# Minibinder variants against a thioesterase superfamily protein

The target is a thioesterase superfamily protein from Gammaproteobacteria.

Target sequence: MTERIKKKAEEIETWNFVFPNQSNPYGNMFGGELLAIMDTTAAMAAIRYAEKTVSTASVERVIFKKPIFVGDRIKTVAKVVLVGRTSMMVRTDVFVDKGGAEGDVLSTTAHFTLVAFDEERVPSEVPELIIETDKEKKQSELAQQIKDHVGRREVRIKEVVEKWK

Starting binder sequence: SPFDFEIDLDDAEDFFAELLQKFRDGEEFTDEEKERLKEIMDFFGVEFDTDDDNELASLSHQMLFALMAAMKGEGIEAALRKRFN

In silico complex, binder last:
């Protein structure tokens, strides 16, 4: 007799300085470097939740709202907001620490989908997500809307690639 | 870059699809399209000559491939380093 475990998600927070080798000549941090930091932080949240190895399957709704510059300090915040059987959607936000009264300024947001794996590298079941607050409910609803649109984006990319051939 | 800009990767994909269609149809890119492409490619650390049509076609395909790889979870850092200098 087997029951699926239920679990609350933990918010994971990482901090980074932005160095010149991560930036273009104008001092803007490269988008790829930023995405790599976000992916790593999202993976930490997913590993903490699933308590097993994970791999990133996709990233969706990536919006770079404001540039990040050399010398900035950034805070990356990740939390599992929706789960399937073996998958987790992790909302990941990047804030620039402006300090003082300005506080944290939202710069970038994305939703990562990660899959959990067992020791034999087979997709493995994750706990059911406990959702308690109105904030958590809204985050889960948004993640579900994003998940529902993934197929449409993938089909469109295939059509573009086929036309190019 | 001396100015702030917002980049939504879905919009970037749509923009790349439009550019690929124009190239296939033999249409030239406008100055605005070339500048936007350069902004996006500079943001991802890719250098190219917007006046070299062969580079534009090859680079548009490479950018689409890099975005698709990131979406498929091939390790975003590793995939982007392989596709961008």
């Amino acid at each position: 007799m087997t029951e699926r475990i239920k679990k609350k998600a933990e918010e994971i927070e990482t901090w980074n300085f932005v160095f010149p080798n991560q930036s273009n000549p104008y001092g803007n941090m490269f988008g790829g470097e930023l995405l790599a930091i976000m992916d790593t932080t999202a993976a930490m949240a997913a590993i903490r939740y699933a308590e097993k190895t994970v791999s990133t399957a996709s990233v969706e709704r990536v919006i770079f709202k404001k540039p990040i510059f050399v010398g900035d300090r950034i805070k990356t915040v990740a939390k599992v907001v929706l789960v399937g059987r073996t998958s987790m959607m992790v909302r990941t936000d990047v804030f620039v620490d402006k300090g003082g009264a300005e506080g944290d300024v939202l710069s970038t947001t994305a939703h990562f989908t990660l899959v959990a794996f067992d020791e034999e590298r087979v997709p493995s079941e994750v706990p059911e997500l406990i959702i308690e607050t109105d904030k958590e409910k809204k985050q889960s609803e948004l993640a579900q809307q994003i998940k529902d649109h993934v197929g449409r984006r993938e089909v469109r990319i295939k059509e573009v690639v086929e036309k190019w051939k | 870059s001396p100015f702030d800009f917002e980049i939504d990767l879905d919009d970037a994909e749509d923009f790349f699809a439009e550019l690929l269609q124009k190239f296939r149809d033999g249409e030239e890119f406008t100055d605005e399209e070339k500048e936007r492409l350069k902004e996006i490619m500079d943001f991802f650390g890719v250098e190219f000559d917007t006046d070299d049509d062969n580079e534009l076609a090859s680079l548009s395909h490479q950018m689409l491939f890099a975005l698709m790889a990131a979406m498929k979870g091939e390790g975003i850092e590793a995939a982007l380093r392989k596709r961008f200098n």

All structures and binding outcomes here are computed rather than measured.

## 1. D4W

The D4W mutant is built from the starting design and is predicted to be the stronger binder. With Asp4, the binder cannot be placed reliably on the target. Trp4, in the binder's N-terminal loop, lies against target Lys66 and Pro67, whose aliphatic carbons plausibly give the indole an anchoring surface. This mutant becomes the incumbent.

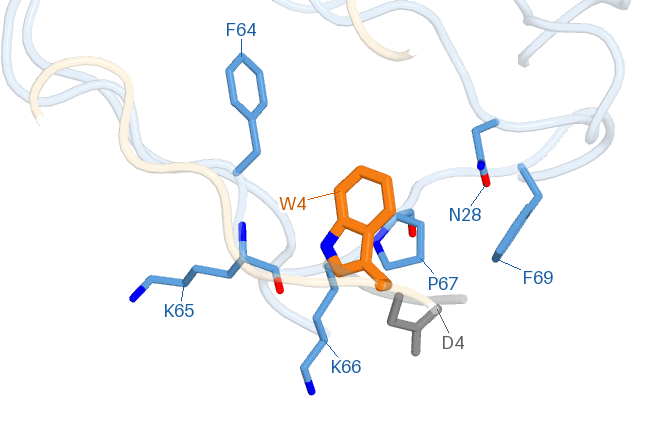
D4W near target Lys66 and Pro67, with the old side chain gray, the new one orange and target residues blue. Only one of the repeated predictions is pictured each time, with dashes for its possible hydrogen bonds; the text goes by what most predictions agree on, which may be fewer bonds.

## 2. E77N

Relative to the incumbent, E77N is predicted to bind far worse. Glu77, in binder helix 4, rests on target Gly32, close to the similarly charged Glu33. Removing the charge might seem helpful, yet the mutant has no dependable pose. The contacts do not explain why, and the incumbent stands.

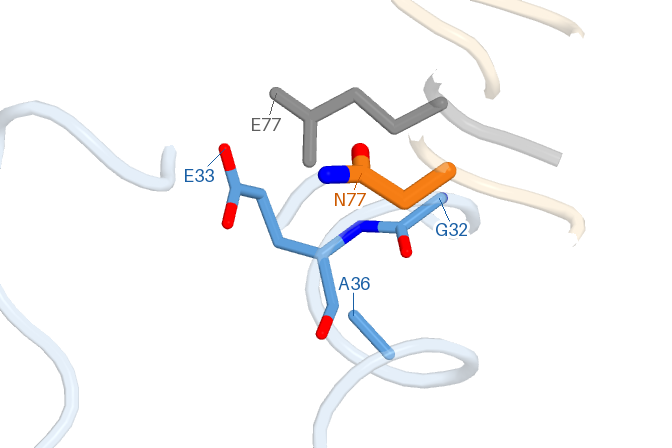
E77N with target Gly32, Glu33 and Ala36.

## 3. L9E

The computed effect of L9E on binding is strongly unfavorable. Leu9, in binder helix 1, pairs its backbone with target Val62 and packs against Val62 and Phe64. With glutamate there is no well-defined complex, probably because a carboxylate is costly to bury on this hydrophobic patch. Leucine stays.

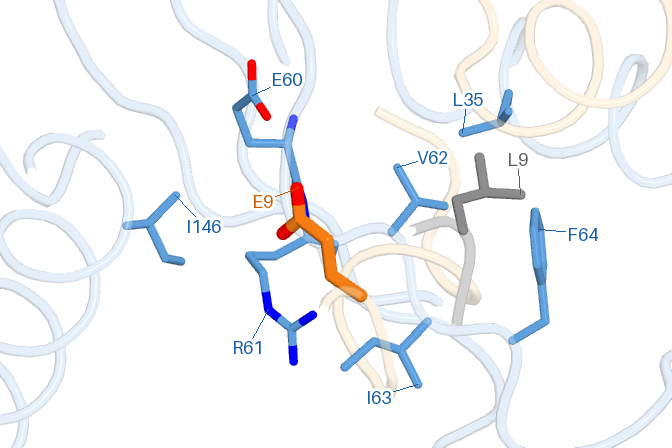
L9E overlaid on the incumbent's pose, with target Leu35, Val62 and Phe64.

## 4. Q21E

Next is Q21E, which enhances predicted binding. Gln21 in binder helix 1 has no persistent partner, whereas Glu21 forms a salt bridge with target Arg156 and lies against Val160. Charge complementarity is the likely benefit, although binder Asp42 also gains a hydrogen bond to target Asn24. The mutation is carried forward.

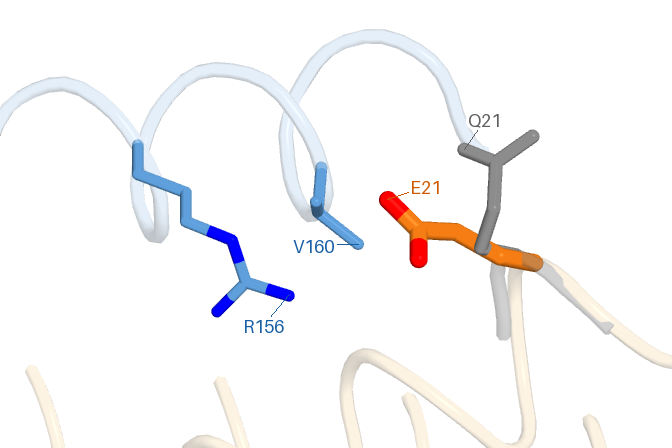
Q21E with target Arg156 and Val160.

## 5. D10E/F23K/F43L

Between D10E/F23K/F43L and the incumbent, the predicted advantage goes to the incumbent by a wide margin. In the incumbent, Asp10 forms a salt bridge with target Arg153, Phe23 leans on target Trp164, and Phe43 meets target Gly31 and Phe64. The mutant cannot be positioned with confidence, and with separate patches altered together, no single mutation can be blamed.

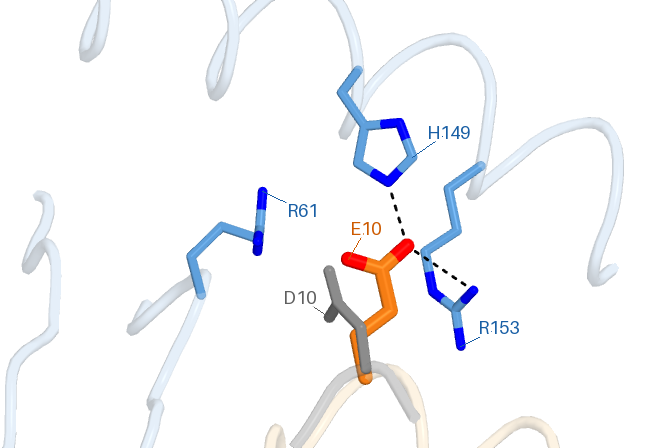
D10E with target Arg61, His149 and Arg153.

## 6. E13M/F23N/S58K

Built from the incumbent, E13M/F23N/S58K is predicted to be the stronger binder. In binder helix 1, Met13 trades a salt bridge with target Arg153 for packing against it, while Asn23 trades packing on target Trp164 for a hydrogen bond. Binder residue 58 only grazes Trp164 either way.

Binder Ala17 and Leu20 leave target Val160, and binder Asp10 loses a backbone hydrogen bond to Arg153. The credit cannot be divided, and all three mutations are kept.

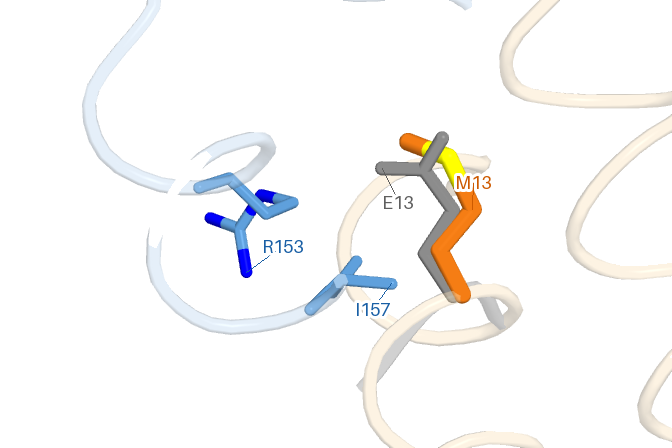
E13M with target Arg153 and Ile157.

## 7. F44Y/I76L

Compared with the incumbent, F44Y/I76L is expected to bind far worse. Binder Phe44 covers target Gly31, Gly32 and Phe64, but tyrosine gives up Gly32. Binder Leu76 keeps the isoleucine's contacts with target Gly32 and Leu35, while binder Leu9 slips off Phe64. The fit may be too close for an added hydroxyl or altered branching, and neither is retained.

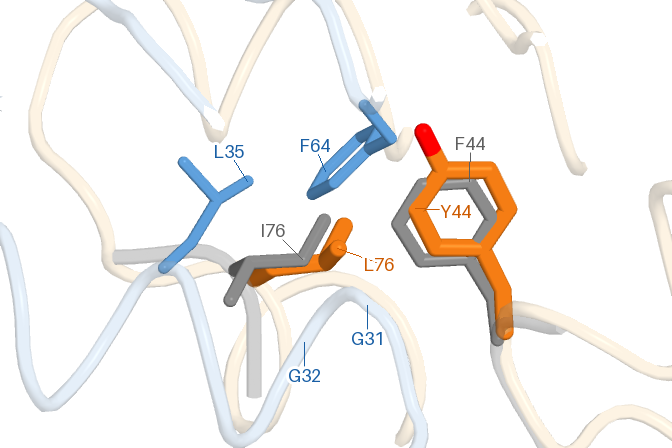
F44Y/I76L with target Gly31, Gly32, Leu35 and Phe64.

## 8. M68K

For M68K, the modelled effect on binding is unfavorable. Met68 reaches from binder helix 3 to Glu154, Ile157 and Lys158 on the target's C-terminal helix. Lysine makes no lasting contact, presumably because its charge prefers solvent to an isoleucine and another lysine. Methionine stays.

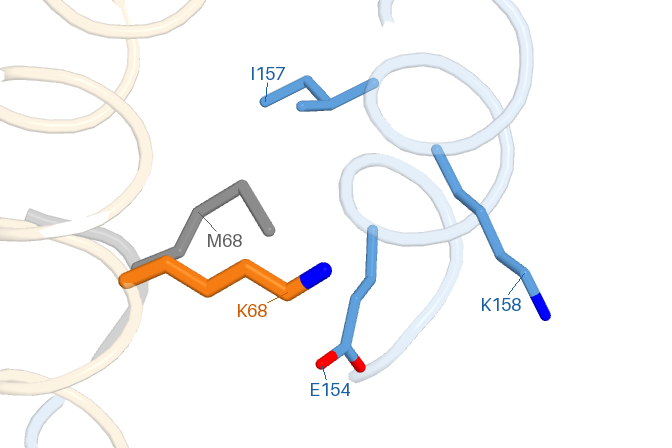
M68K with target Glu154, Ile157 and Lys158.

## 9. L9D/I76D

Here we have L9D/I76D, which sharply diminishes predicted binding. The binder replaces the hydrophobic side chains that meet target Val62 and Phe64 (Leu9) and target Gly32 and Leu35 (Ile76), and no reliable pose remains. Given L9E, the acid at position 9 could be enough to explain this. The incumbent stands.

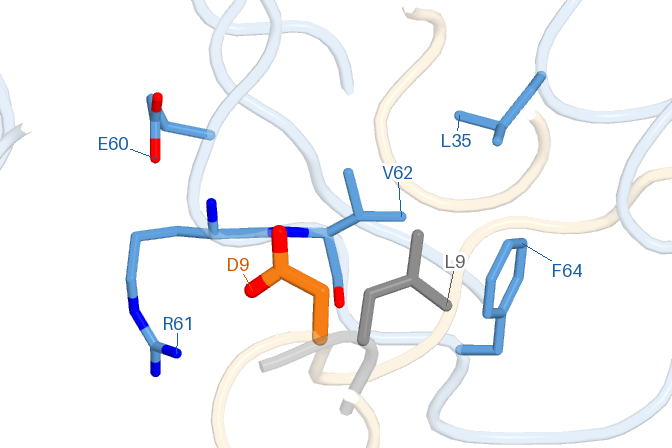
L9D overlaid on the incumbent's pose, with target Leu35, Val62 and Phe64.

## 10. M71L/K72Y/G73M

Setting M71L/K72Y/G73M against the incumbent, predicted binding heavily favors the incumbent. At the end of binder helix 3, Leu71 keeps the backbone hydrogen bond to target Val59 but loses Glu60. Binder Tyr72 gains a hydrogen bond to Glu60 at the cost of the lysine's salt bridge with target Glu154, and binder residue 73 remains peripheral.

Distant contacts also go, including binder Phe65 on target Val161, so the binder may be seated differently.

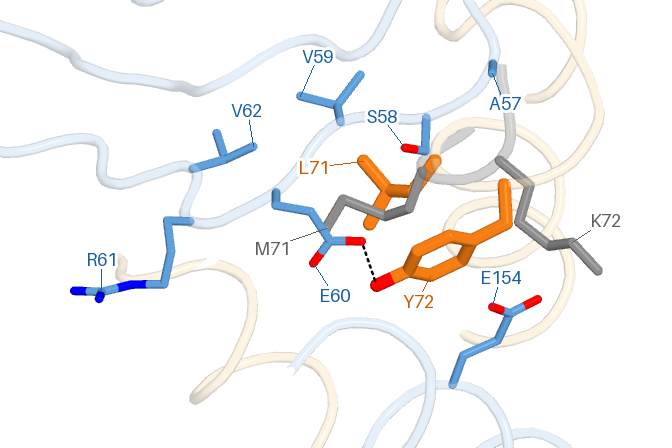
M71L/K72Y with target Ser58, Val59, Glu60 and Glu154.

## 11. F5Y/L9I/D14M

Made from the incumbent, F5Y/L9I/D14M is predicted to bind neither more strongly nor more weakly. Binder residue 5 loses only a marginal contact, and Ile9 reproduces the leucine's interactions with target Val62 and Phe64. Binder Met14 gives up salt bridges with target Arg153 and Arg156 but packs against both and Ile157. A new bridge from binder Asp11 to Arg153 may compensate. The incumbent is unchanged.

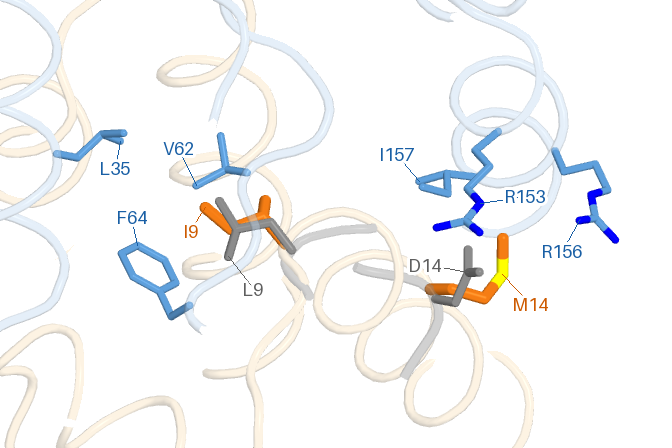
L9I/D14M with target Val62, Phe64, Arg153, Arg156 and Ile157.

## 12. D8I/L20S

Relative to the incumbent, D8I/L20S is predicted to bind much worse. Binder Ile8 still touches target Ile63 but cannot make the aspartate's salt bridge with target Arg61, and binder Asp10 loses its bridge there too. Binder Ser20 still meets target Trp164, though Asn23 on the same binder helix loses its hydrogen bond to that tryptophan. Either site could be responsible, and both mutations are dropped.

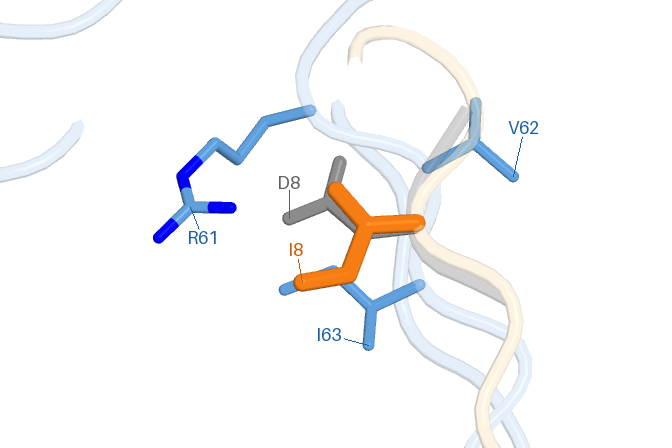
D8I with target Arg61, Val62 and Ile63.

## 13. I7M

The computed effect of I7M on binding is essentially nil. In this binder loop, both residues pack against target Phe64 and share a backbone hydrogen bond with it, which probably explains the tolerance. Binder Leu9 loses Phe64 and binder Asp10 loses target Arg61, so those losses need not be costly in themselves. Isoleucine stays.

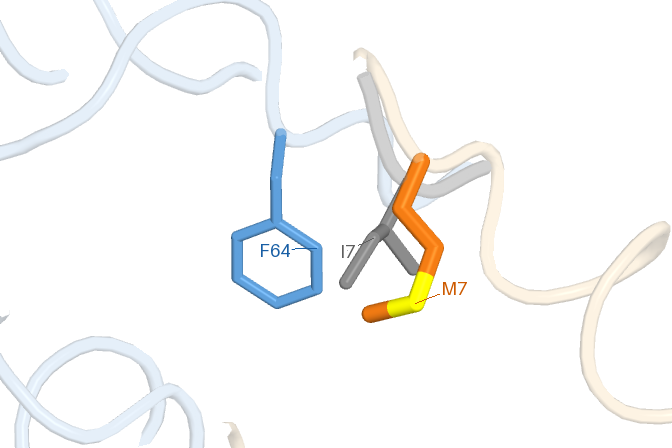
I7M with target Phe64.

## 14. D10S/R24K

Now consider D10S/R24K, which greatly diminishes modelled binding. Binder Ser10 makes a backbone hydrogen bond to target Arg153 but lacks the aspartate's salt bridges to Arg153 and Arg61, and binder Asp8 also releases Arg61. Binder Lys24 swaps packing on target Lys163 and Trp164 for a hydrogen bond to the Lys163 backbone. Lost charge pairing is a plausible cause, though not an isolated one. Neither mutation is kept.

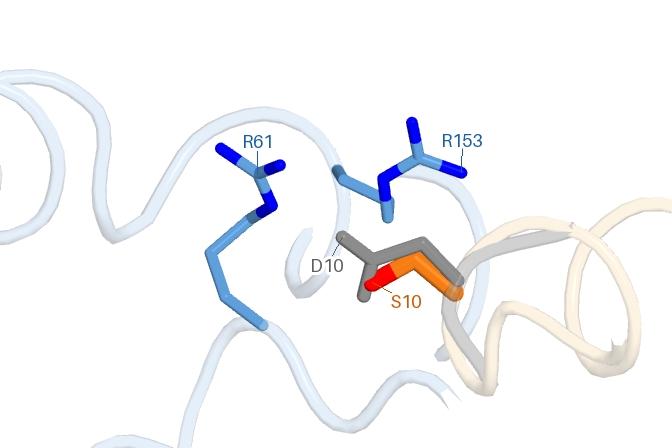
D10S with target Arg61 and Arg153.

## 15. F43H/E77N

For F43H/E77N versus the incumbent, the predicted binding advantage goes to the mutant. His43, in binder helix 2, preserves the backbone hydrogen bond to target Gly31 and the packing on Gly31 and Phe64. Binder Glu77 has no stable contact by this stage, and Asn77 only brushes target Gly32, Glu33 and Ala36.

The contacts offer no clear reason for the gain. Since E77N alone fares so badly in mutant 2, its effect apparently depends on the surrounding sequence. Both mutations are carried forward.

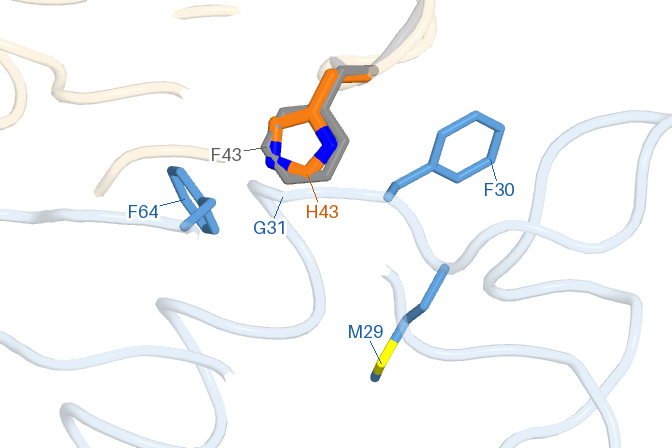
F43H with target Met29, Phe30, Gly31 and Phe64.

## 16. N77Q

Derived from the new incumbent, N77Q is expected to be an about equally strong binder. The longer amide reaches target Gly32 and hydrogen-bonds to Glu33, where asparagine only skims the surface. Such a bond may gain little over one to water. Asparagine stays.

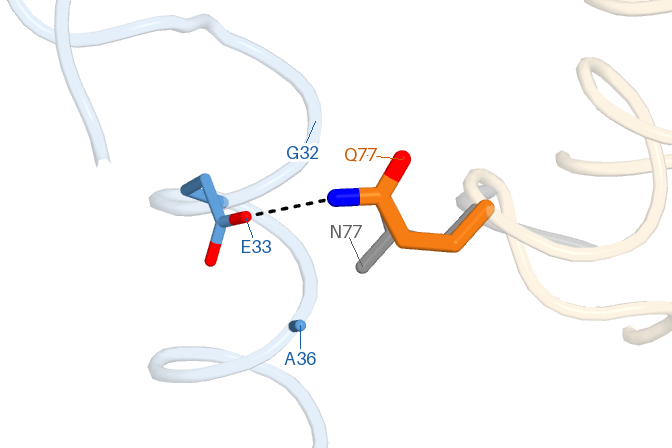
N77Q with target Gly32, Glu33 and Ala36.

## 17. D14P

Against the incumbent, D14P is predicted to bind worse. Binder Pro14 touches target Ile157 but forfeits the aspartate's salt bridge and packing with target Arg153, which binder Met13 also leaves. Because uncharged methionine is tolerated here in mutant 11, proline's distortion of helix 1 may matter more than the lost charge. Aspartate stays.

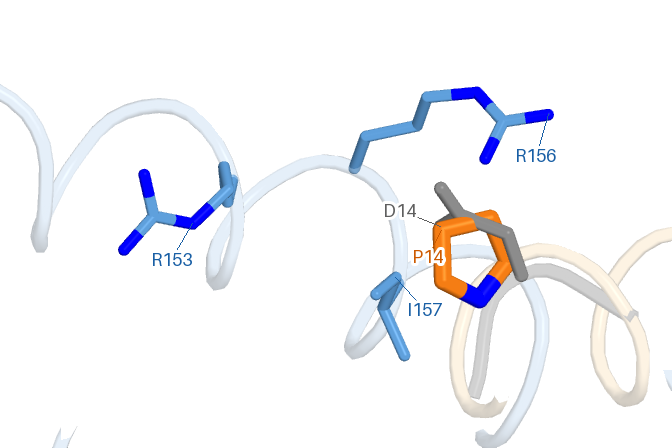
D14P with target Arg153, Arg156 and Ile157.

## The resulting design and what the target wants

The best design overall is mutant 15, which carries D4W/E13M/Q21E/F23N/F43H/S58K/E77N. It has a confidently modelled interface and is predicted to bind far better than the start.

Final binder sequence: SPFWFEIDLDDAMDFFAELLEKNRDGEEFTDEEKERLKEIMDHFGVEFDTDDDNELAKLSHQMLFALMAAMKGEGINAALRKRFN

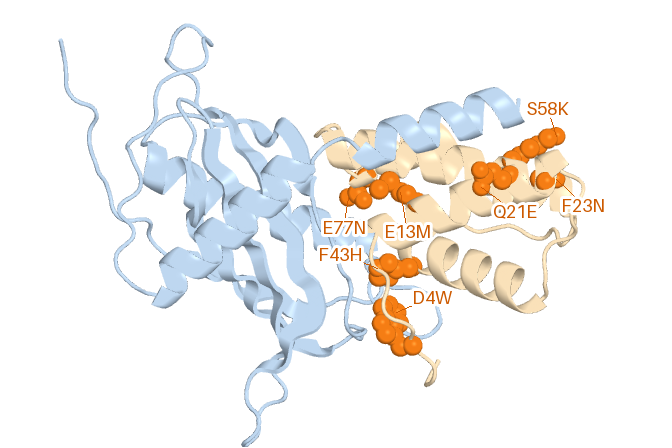
The final complex, with the target pale blue, the binder pale orange and side chains that differ from the start as orange spheres.

The predictions favor a binder that pairs its backbone with target Phe64, Val62, Gly31 and Val59, through positions 7, 9, 43 and 71 respectively. Around these bonds they favor hydrophobic packing: tryptophan at 4, isoleucine or methionine at 7, and leucine or isoleucine at 9. A histidine or phenylalanine ring at 43, with binder Phe44 and Ile76, covers the patch around target Gly31 and Gly32.

Binder acids at 8, 10, 14 and 21 complement target Arg61, Arg153 and Arg156, with the clearest evidence for Glu21, while binder Lys72 pairs with target Glu154. Along the target's C-terminal helix, Ile157 and Val161 take the binder's nonpolar Leu64, Phe65 and Met68, and target Trp164 takes both packing and a hydrogen bond from binder Asn23.

The predictions argue against an acid at binder position 9, lysine at 68 and proline at 14. They also suggest caution with even conservative changes to the 44 and 76 pair, with rebuilding positions 71 to 73, and with removing the acids at 8 or 10, although that evidence comes only from combined mutations.